The nanobody covers a patch of its target, a DUF7668 domain-containing protein from Lachnospiraceae, made up of a helix rich in charged residues, the glycine turn that follows it, a strand near the C-terminus and neighbouring loops.

Target sequence: MLEELINLCKKVVRCLVEDNFSCLEQDNALSRVSEEDIKRVLKDYGGLISILPDEAFATNAFEVYRYNDNSGYSIDLDLWINNTRSDLTLKLDVKTDDCNKILSYRILDILVM

Starting nanobody: QVQLQESGGGLVQAGGSLRLSCAASGNNVRPLTMGWYRQAPGKEREFVASISRGGDTEYADSVKGRFTISRDNAKNTVYLQMNSLKPEDTAVYYCAVKTSHGSLYSESEYYWGQGTQVTVSS

Predicted starting complex, target first:
Amino acid sequence: MLEELINLCKKVVRCLVEDNFSCLEQDNALSRVSEEDIKRVLKDYGGLISILPDEAFATNAFEVYRYNDNSGYSIDLDLWINNTRSDLTLKLDVKTDDCNKILSYRILDILVM
Amino acid sequence: QVQLQESGGGLVQAGGSLRLSCAASGNNVRPLTMGWYRQAPGKEREFVASISRGGDTEYADSVKGRFTISRDNAKNTVYLQMNSLKPEDTAVYYCAVKTSHGSLYSESEYYWGQGTQVTVSS
């Protein structure tokens, strides 16, 4: 399960780095926050969002919380700006089935933590 | 509720240097863009310099090469190093801070300091 969540995070960040919001729209990931909201936060923060290095998934940079009803996971992941770990955090909402397979996901927020 | 505390102003001879500081404090303060504006008597407030949380800088043409903006995110503090000062730099310098309320759904708000006087004598 953890490897699948890591790969999901890498996909989401790659979409942001490539300015490829169609990737996220296709996944229905923008139902809570819009492309415009995300672009505004990234512009206001400044710098350039970067591809995640392997160390991006270190203990305190990547936190996974299982929902109490076992319906999925909440993810907090620190983004990388100018190839450096930042205090700008991506929050994801992930839904899973009874076999713990990813059904869907959405971006909950991007904020300074 | 955000408080801005400017310091470092004063009287200096032309060609001299000063360093301004502005510390932002308050509950849940997360500064995004921090910067400086100035206002000379009888003139409109004008942009001097800004720095984003991610490190992007911008300068007014009149200060490029003489002023350097920097920040310390751990202290929520922005600095303006002013070198090669001229009498026309004489003004009240105001700290300006854009901060978020911690969510994409919240609009960012701008806050202004009380100002610190910079006087450059010939």

Residues are numbered sequentially along each chain, not by an antibody scheme. Every structure and outcome here is computed, and none is measured. Each round makes one substitution in the template, the best design so far, and the variant replaces the template only if it outperforms it.

## Round 1: Tyr105

In the binder's CDR3, Tyr105 lies against target Arg32 and Val33 and hydrogen-bonds to the side chain and backbone of that arginine. What does glycine in place of Tyr105 do?

Prediction: The variant outperforms the starting design in silico and becomes the template. Gly105 only grazes target Asp37 and Arg40, but nearby contacts shift. Binder Ser100 and Gly102 gain hydrogen bonds to target Arg40, and binder Ser103 meets target Asp37, while binder Leu104 gives up target Asp37, Arg40 and Val41. Glycine's flexibility probably lets the loop settle more favorably.

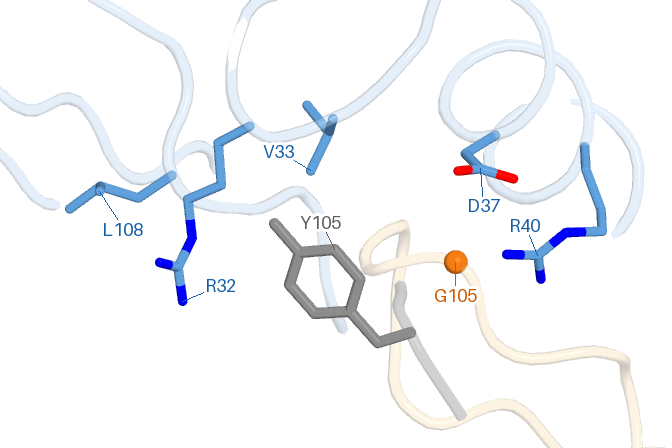
Glycine in place of Tyr105 near target Arg32, Val33, Asp37 and Arg40, with the old side chain gray, the new residue orange and the target's residues blue. Dashes in these pictures mark polar contacts in a single prediction; the text follows the consensus of the predictions, so the two can differ.

## Round 2: Leu104

Binder Leu104 now rests on target Arg32, Val33 and Asp109. How does phenylalanine in place of Leu104 fare?

Prediction: It underperforms the template by a wide margin in silico, with no reliable bound arrangement. Both residues are hydrophobic, so the ring's size and flat shape may be the obstacle.

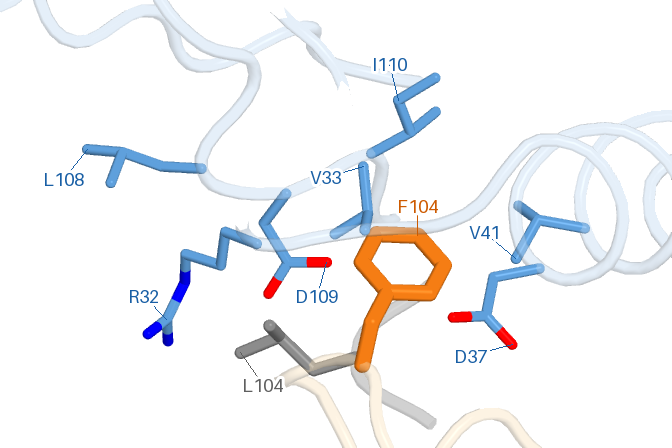
Phenylalanine in place of Leu104, with target Arg32, Val33 and Asp109.

## Round 3: Ser103

Binder Ser103 sits against target Val33, Asp37 and Ile38, and uses both hydroxyl and backbone to hydrogen-bond with the target strand at Asp109 and Ile110. What follows from valine in place of Ser103?

Prediction: In silico, the variant underperforms. Valine keeps the backbone bonds and touches target Val33, Asp37, Val41 and Ile110, but the hydroxyl's bonds vanish, as do those from binder Ser100, Gly102 and Ser106 to target Arg40. Nonpolar contact apparently cannot repay these polar losses.

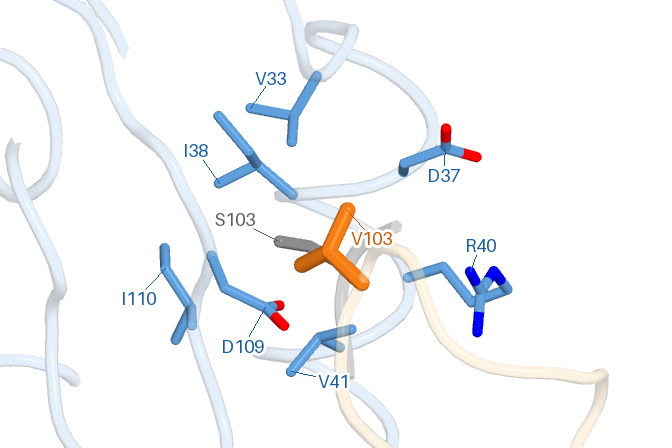
Valine in place of Ser103, among target Val33, Asp37, Val41, Asp109 and Ile110.

## Round 4: Ser103

The same serine lies between the target's helix and strand, bonded to Asp109 and Ile110. What about tryptophan in place of Ser103?

Prediction: This substitution underperforms severely in silico, and the binder cannot be placed with confidence. The indole is probably too large for the space that serine occupies.

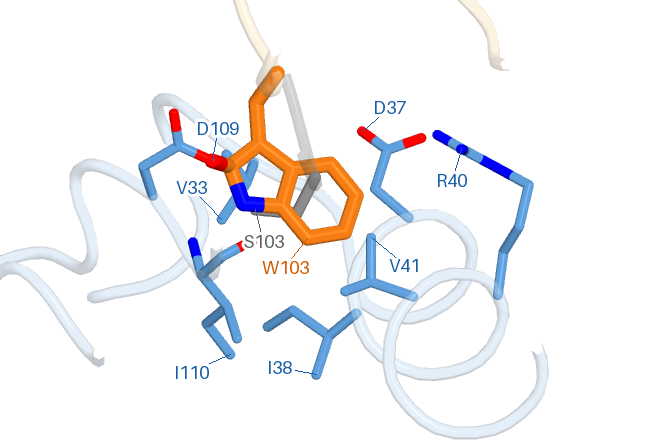
Tryptophan in place of Ser103, with target Asp37, Ile38, Asp109 and Ile110.

## Round 5: Gly102

The backbone of binder Gly102 hydrogen-bonds to target Arg40. How does aspartate in place of Gly102 compare?

Prediction: It underperforms in silico. The aspartate forms no salt bridge with that arginine and merely brushes target Asp109 and Leu111. Binder Leu104 regains target Asp37 and Val41, but binder Ser100 loses target Arg40, and binder Ser103 leaves target Asp37 and Ile38. The loop seems to undo part of its earlier rearrangement.

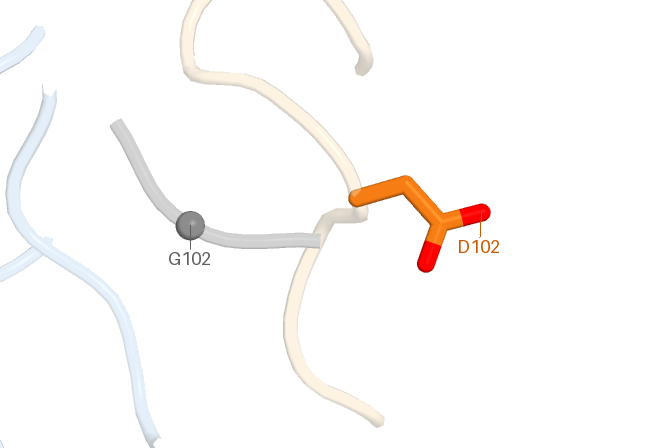
Aspartate in place of Gly102, with the old binder laid onto the new pose and no target residue near enough to draw.

## Round 6: Gly105

Binder Gly105 makes only glancing contact with target Asp37 and Arg40. What is the effect of aspartate in place of Gly105?

Prediction: The design underperforms in silico and yields no dependable complex. Lost backbone freedom or repulsion from target Asp37 could be responsible.

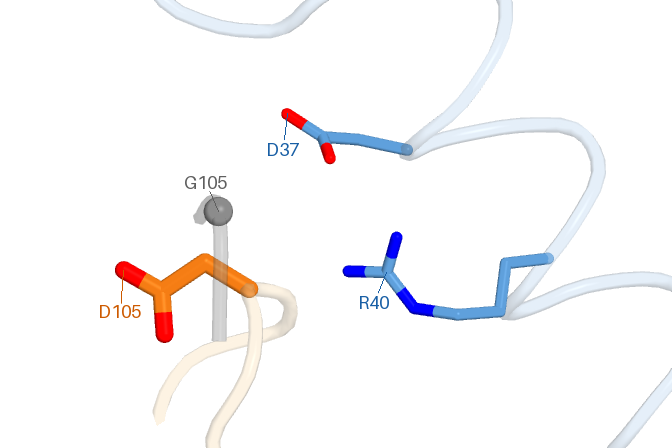
Aspartate in place of Gly105, beside target Asp37 and Arg40.

## Round 7: Gly105

Glutamate carries the same charge on a longer arm. With target Asp37 and Arg40 at the edge of the glycine's reach, how does glutamate in place of Gly105 do?

Prediction: It greatly underperforms the template in silico, and its placement is uncertain. Glycine leads tyrosine and both acids here, which suggests that the loop benefits from having no side chain at this point.

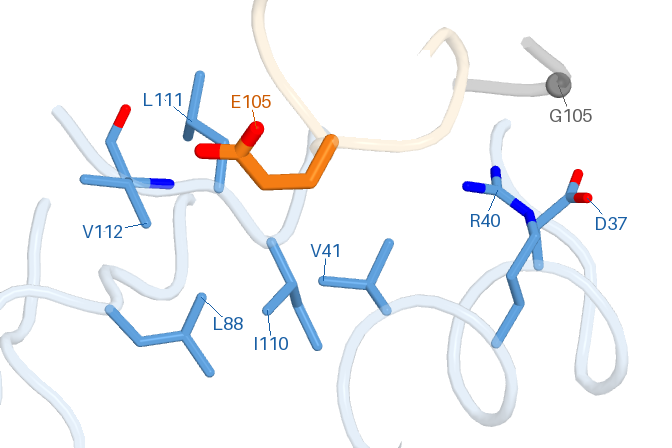
Glutamate in place of Gly105, laid onto the template's pose near target Asp37, Arg40, Val41 and Ile110.

## Round 8: Ser108

Further along CDR3, binder Ser108 hydrogen-bonds to target Asp44 on the helix. What happens with phenylalanine in place of Ser108?

Prediction: The result underperforms in silico, without a trustworthy pose. Phenylalanine cannot make that bond, and its ring probably suits this charged stretch of helix poorly.

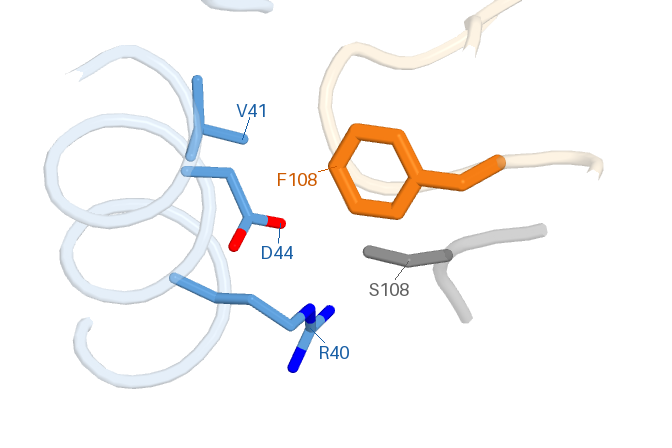
Phenylalanine in place of Ser108, with target Arg40, Val41 and Asp44.

## Round 9: Arg30

In CDR1, binder Arg30 leans on Val112, a hydrophobic residue of the target strand. Does phenylalanine in place of Arg30 help or hurt?

Prediction: Phenylalanine underperforms in silico, leaving the binding geometry unresolved. Arginine may suit the site because its flexible stem can cover the valine while its charged tip stays in water.

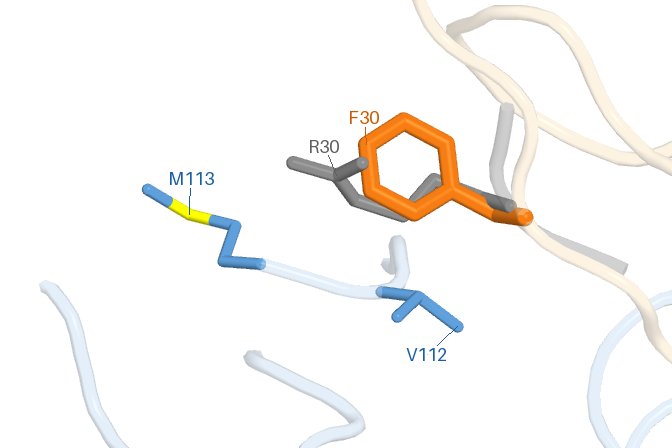
Phenylalanine in place of Arg30, beside target Val112 and Met113.

## Round 10: Arg30

The template keeps Arg30 against target Val112. What comes of reversing the charge, with aspartate in place of Arg30?

Prediction: In silico it underperforms heavily, and no convincing complex emerges. Aspartate lacks the long stem, and its charge may be unwelcome near the target's C-terminus.

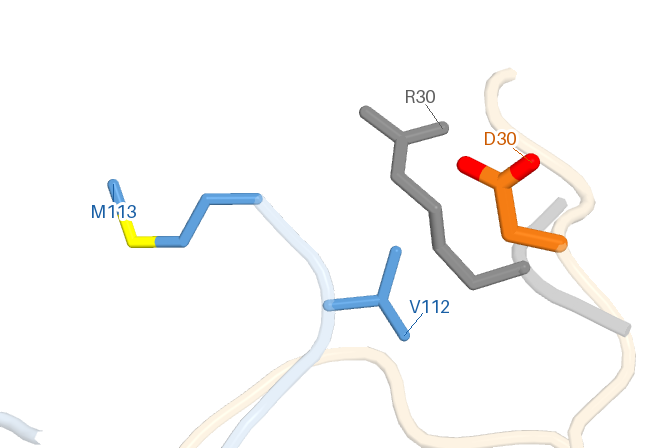
Aspartate in place of Arg30, with target Val112 and Met113.

## Round 11: Asp56

In CDR2, binder Asp56 touches target Gly46 and hydrogen-bonds to the backbone of target Gly47. How does the design respond to arginine in place of Asp56?

Prediction: It underperforms by a large margin in silico and finds no well-defined pose. A short hydrogen-bond acceptor plausibly fits the turn's exposed backbone in a way that a long donor cannot.

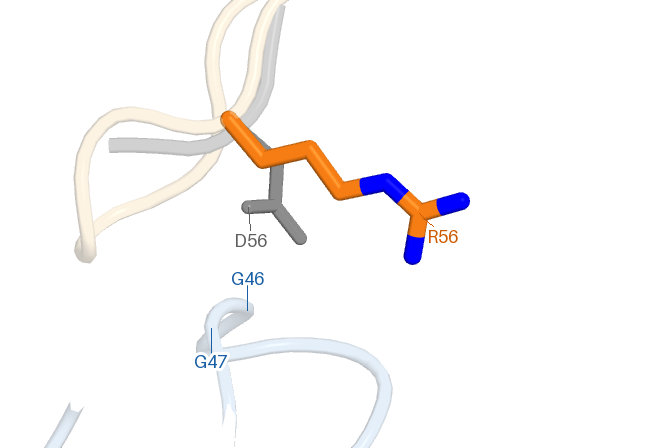
Arginine in place of Asp56, laid onto the template's pose by target Gly46 and Gly47.

## Round 12: Lys98

At the base of CDR3, binder Lys98 lies against target Asp44 and forms a salt bridge with it. What does serine in place of Lys98 bring?

Prediction: The variant underperforms sharply in silico, with no credible placement. Serine is short and neutral, so loss of the charge pair is the likely cause.

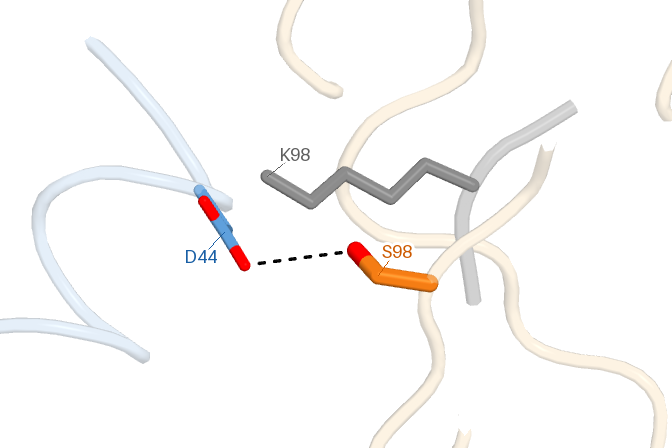
Serine in place of Lys98, with target Asp44.

## Round 13: Ser52

Binder Ser52, in CDR2, hydrogen-bonds to the backbone of target Tyr45 at the helix end. How does phenylalanine in place of Ser52 fare?

Prediction: It outperforms the template in silico and is carried forward. The ring lies over target Tyr45 and Gly46. Binder Asp56 trades its contact with target Gly46 for a hydrogen bond to target Asn82, and binder Gly102 loses its bond to target Arg40. Covering the open surface by the glycine turn is probably worth more than the serine's bond.

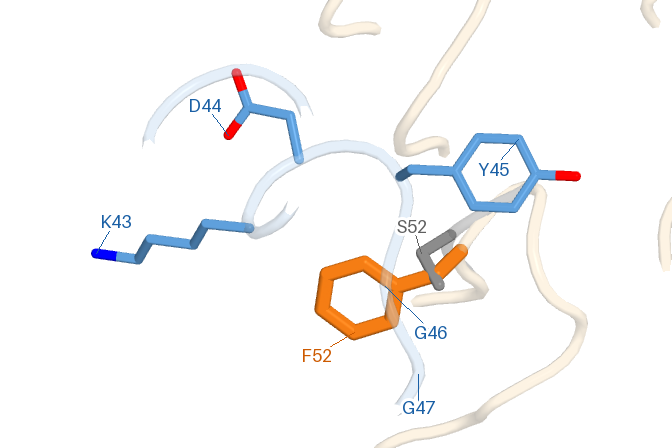
Phenylalanine in place of Ser52, with target Asp44, Tyr45 and Gly46.

## Round 14: Ser106

In CDR3, the backbone of binder Ser106 hydrogen-bonds to target Arg40. What difference does threonine in place of Ser106 make?

Prediction: In silico, threonine underperforms drastically, and the complex is too uncertain to read. No contacts explain so large an effect from one methyl group, though branching next to the backbone may distort the loop.

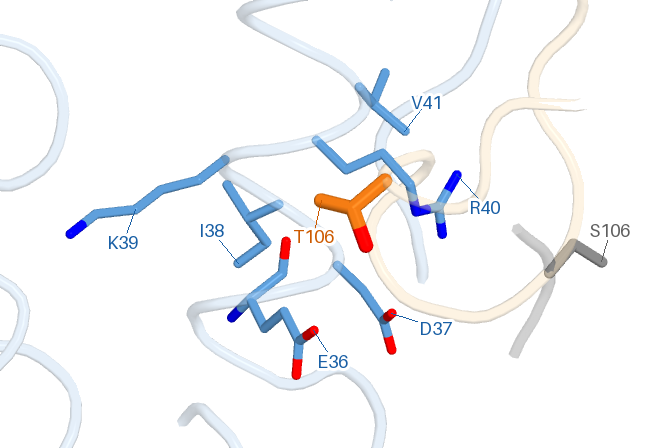
Threonine in place of Ser106, laid onto the template's pose near target Glu36, Asp37 and Arg40.

## Round 15: Ser103

In the current template, Ser103 nestles against target Asp37, Ile38 and Val41 and still bonds to target Asp109 and Ile110. What about methionine in place of Ser103?

Prediction: Methionine underperforms in silico, keeping only a backbone hydrogen bond to target Asp109. Binder Phe52 picks up target Asp44, while binder Asp56 loses target Asn82. As with valine and tryptophan, the likely lesson is that this site favors a small residue with a hydroxyl.

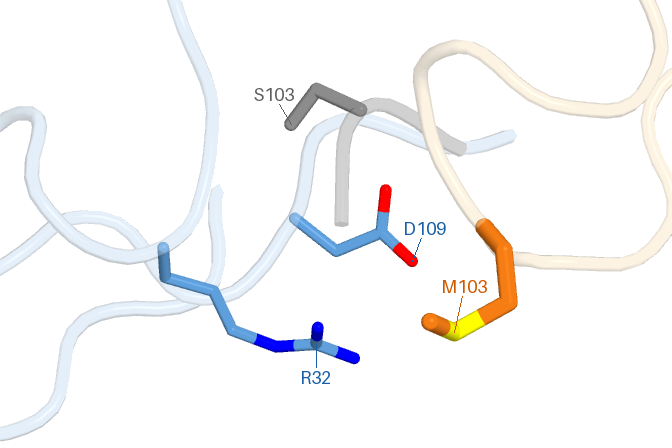
Methionine in place of Ser103, with the old binder laid onto the new pose near target Arg32 and Asp109.

## Round 16: Gly54

Binder Gly54, in CDR2, shares a backbone-to-backbone hydrogen bond with target Tyr45. What results from alanine in place of Gly54?

Prediction: The substitution outperforms in silico and joins the template. Alanine keeps the bond and adds contact with target Tyr45 and Gly46. Binder Phe52 reaches target Asp44, although binder Asp56 loses target Asn82 and binder Ser103 loses target Ile38. The methyl seems to fill a small gap without disturbing the backbone pairing.

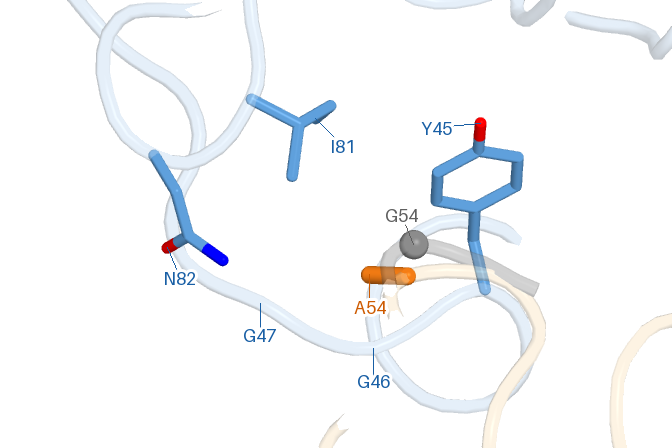
Alanine in place of Gly54, with target Tyr45, Gly46, Ile81 and Asn82.

## Round 17: Ala54

Binder Ala54 now touches target Tyr45 and Gly46 and pairs with the tyrosine's backbone. How does proline in place of Ala54 compare?

Prediction: Proline strongly underperforms in silico, giving no reliable pose. It has no amide hydrogen to donate and it constrains the chain, either of which could break the pairing that glycine and alanine allow.

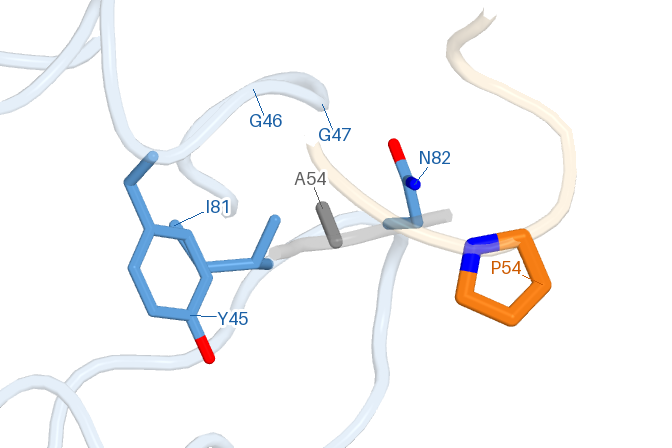
Proline in place of Ala54, laid onto the template's pose by target Tyr45, Gly46 and Asn82.

## Round 18: Leu32

In CDR1, binder Leu32 rests against target Asp44. What is the effect of asparagine in place of Leu32?

Prediction: The variant underperforms in silico. Asparagine still touches target Asp44, so the contacts do not explain the difference. Partly burying a polar amide without gaining a hydrogen bond is one possible cost.

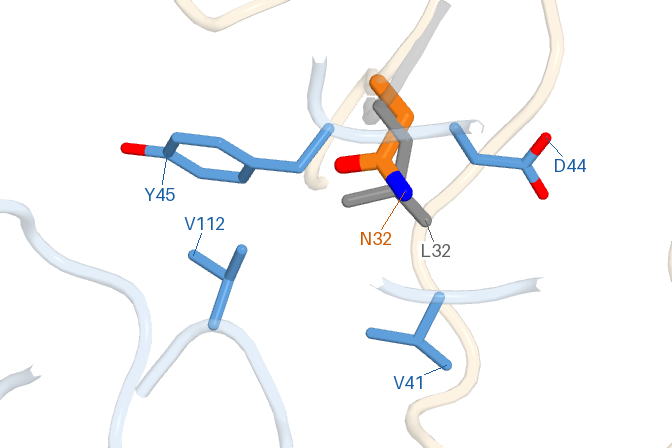
Asparagine in place of binder Leu32, with target Val41, Asp44, Tyr45 and Val112.

## What the target favors

The best design has glycine in place of Tyr105, phenylalanine in place of Ser52 and alanine in place of Gly54. It far outperforms the starting nanobody in silico, and its interface is predicted with confidence.

Final nanobody: QVQLQESGGGLVQAGGSLRLSCAASGNNVRPLTMGWYRQAPGKEREFVASIFRAGDTEYADSVKGRFTISRDNAKNTVYLQMNSLKPEDTAVYYCAVKTSHGSLGSESEYYWGQGTQVTVSS

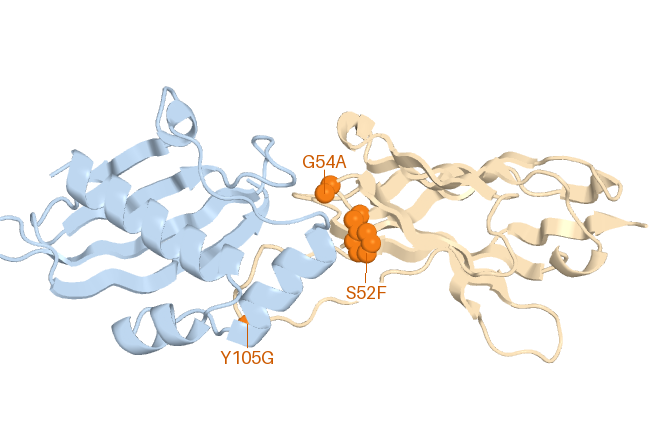
The whole final complex, with the target pale blue, the binder pale orange and the side chains that differ from the start as orange spheres.

At the target's helix end and glycine turn, the predictions favor a close-fitting CDR2: an aromatic ring at binder position 52, a methyl at 54 and a short acid at 56. Binder Arg53, never varied, pairs with the backbone of target Tyr45 and forms a salt bridge with target Asp87. Around target Asp44, they favor the binder's positive Lys98 and nonpolar Leu32, with a small serine nearby at 108. Over target Val112, they prefer the long, flexible Arg30 of the binder.

Between the target's helix and strand, the favored CDR3 has a small hydroxyl-bearing residue at 103, leucine at 104, glycines at 102 and 105, and unbranched serine at 106. The predictions argue against enlarging these residues, putting acids at the glycines, reversing the charge at binder position 30 or 56, removing it at 98, or placing proline at 54.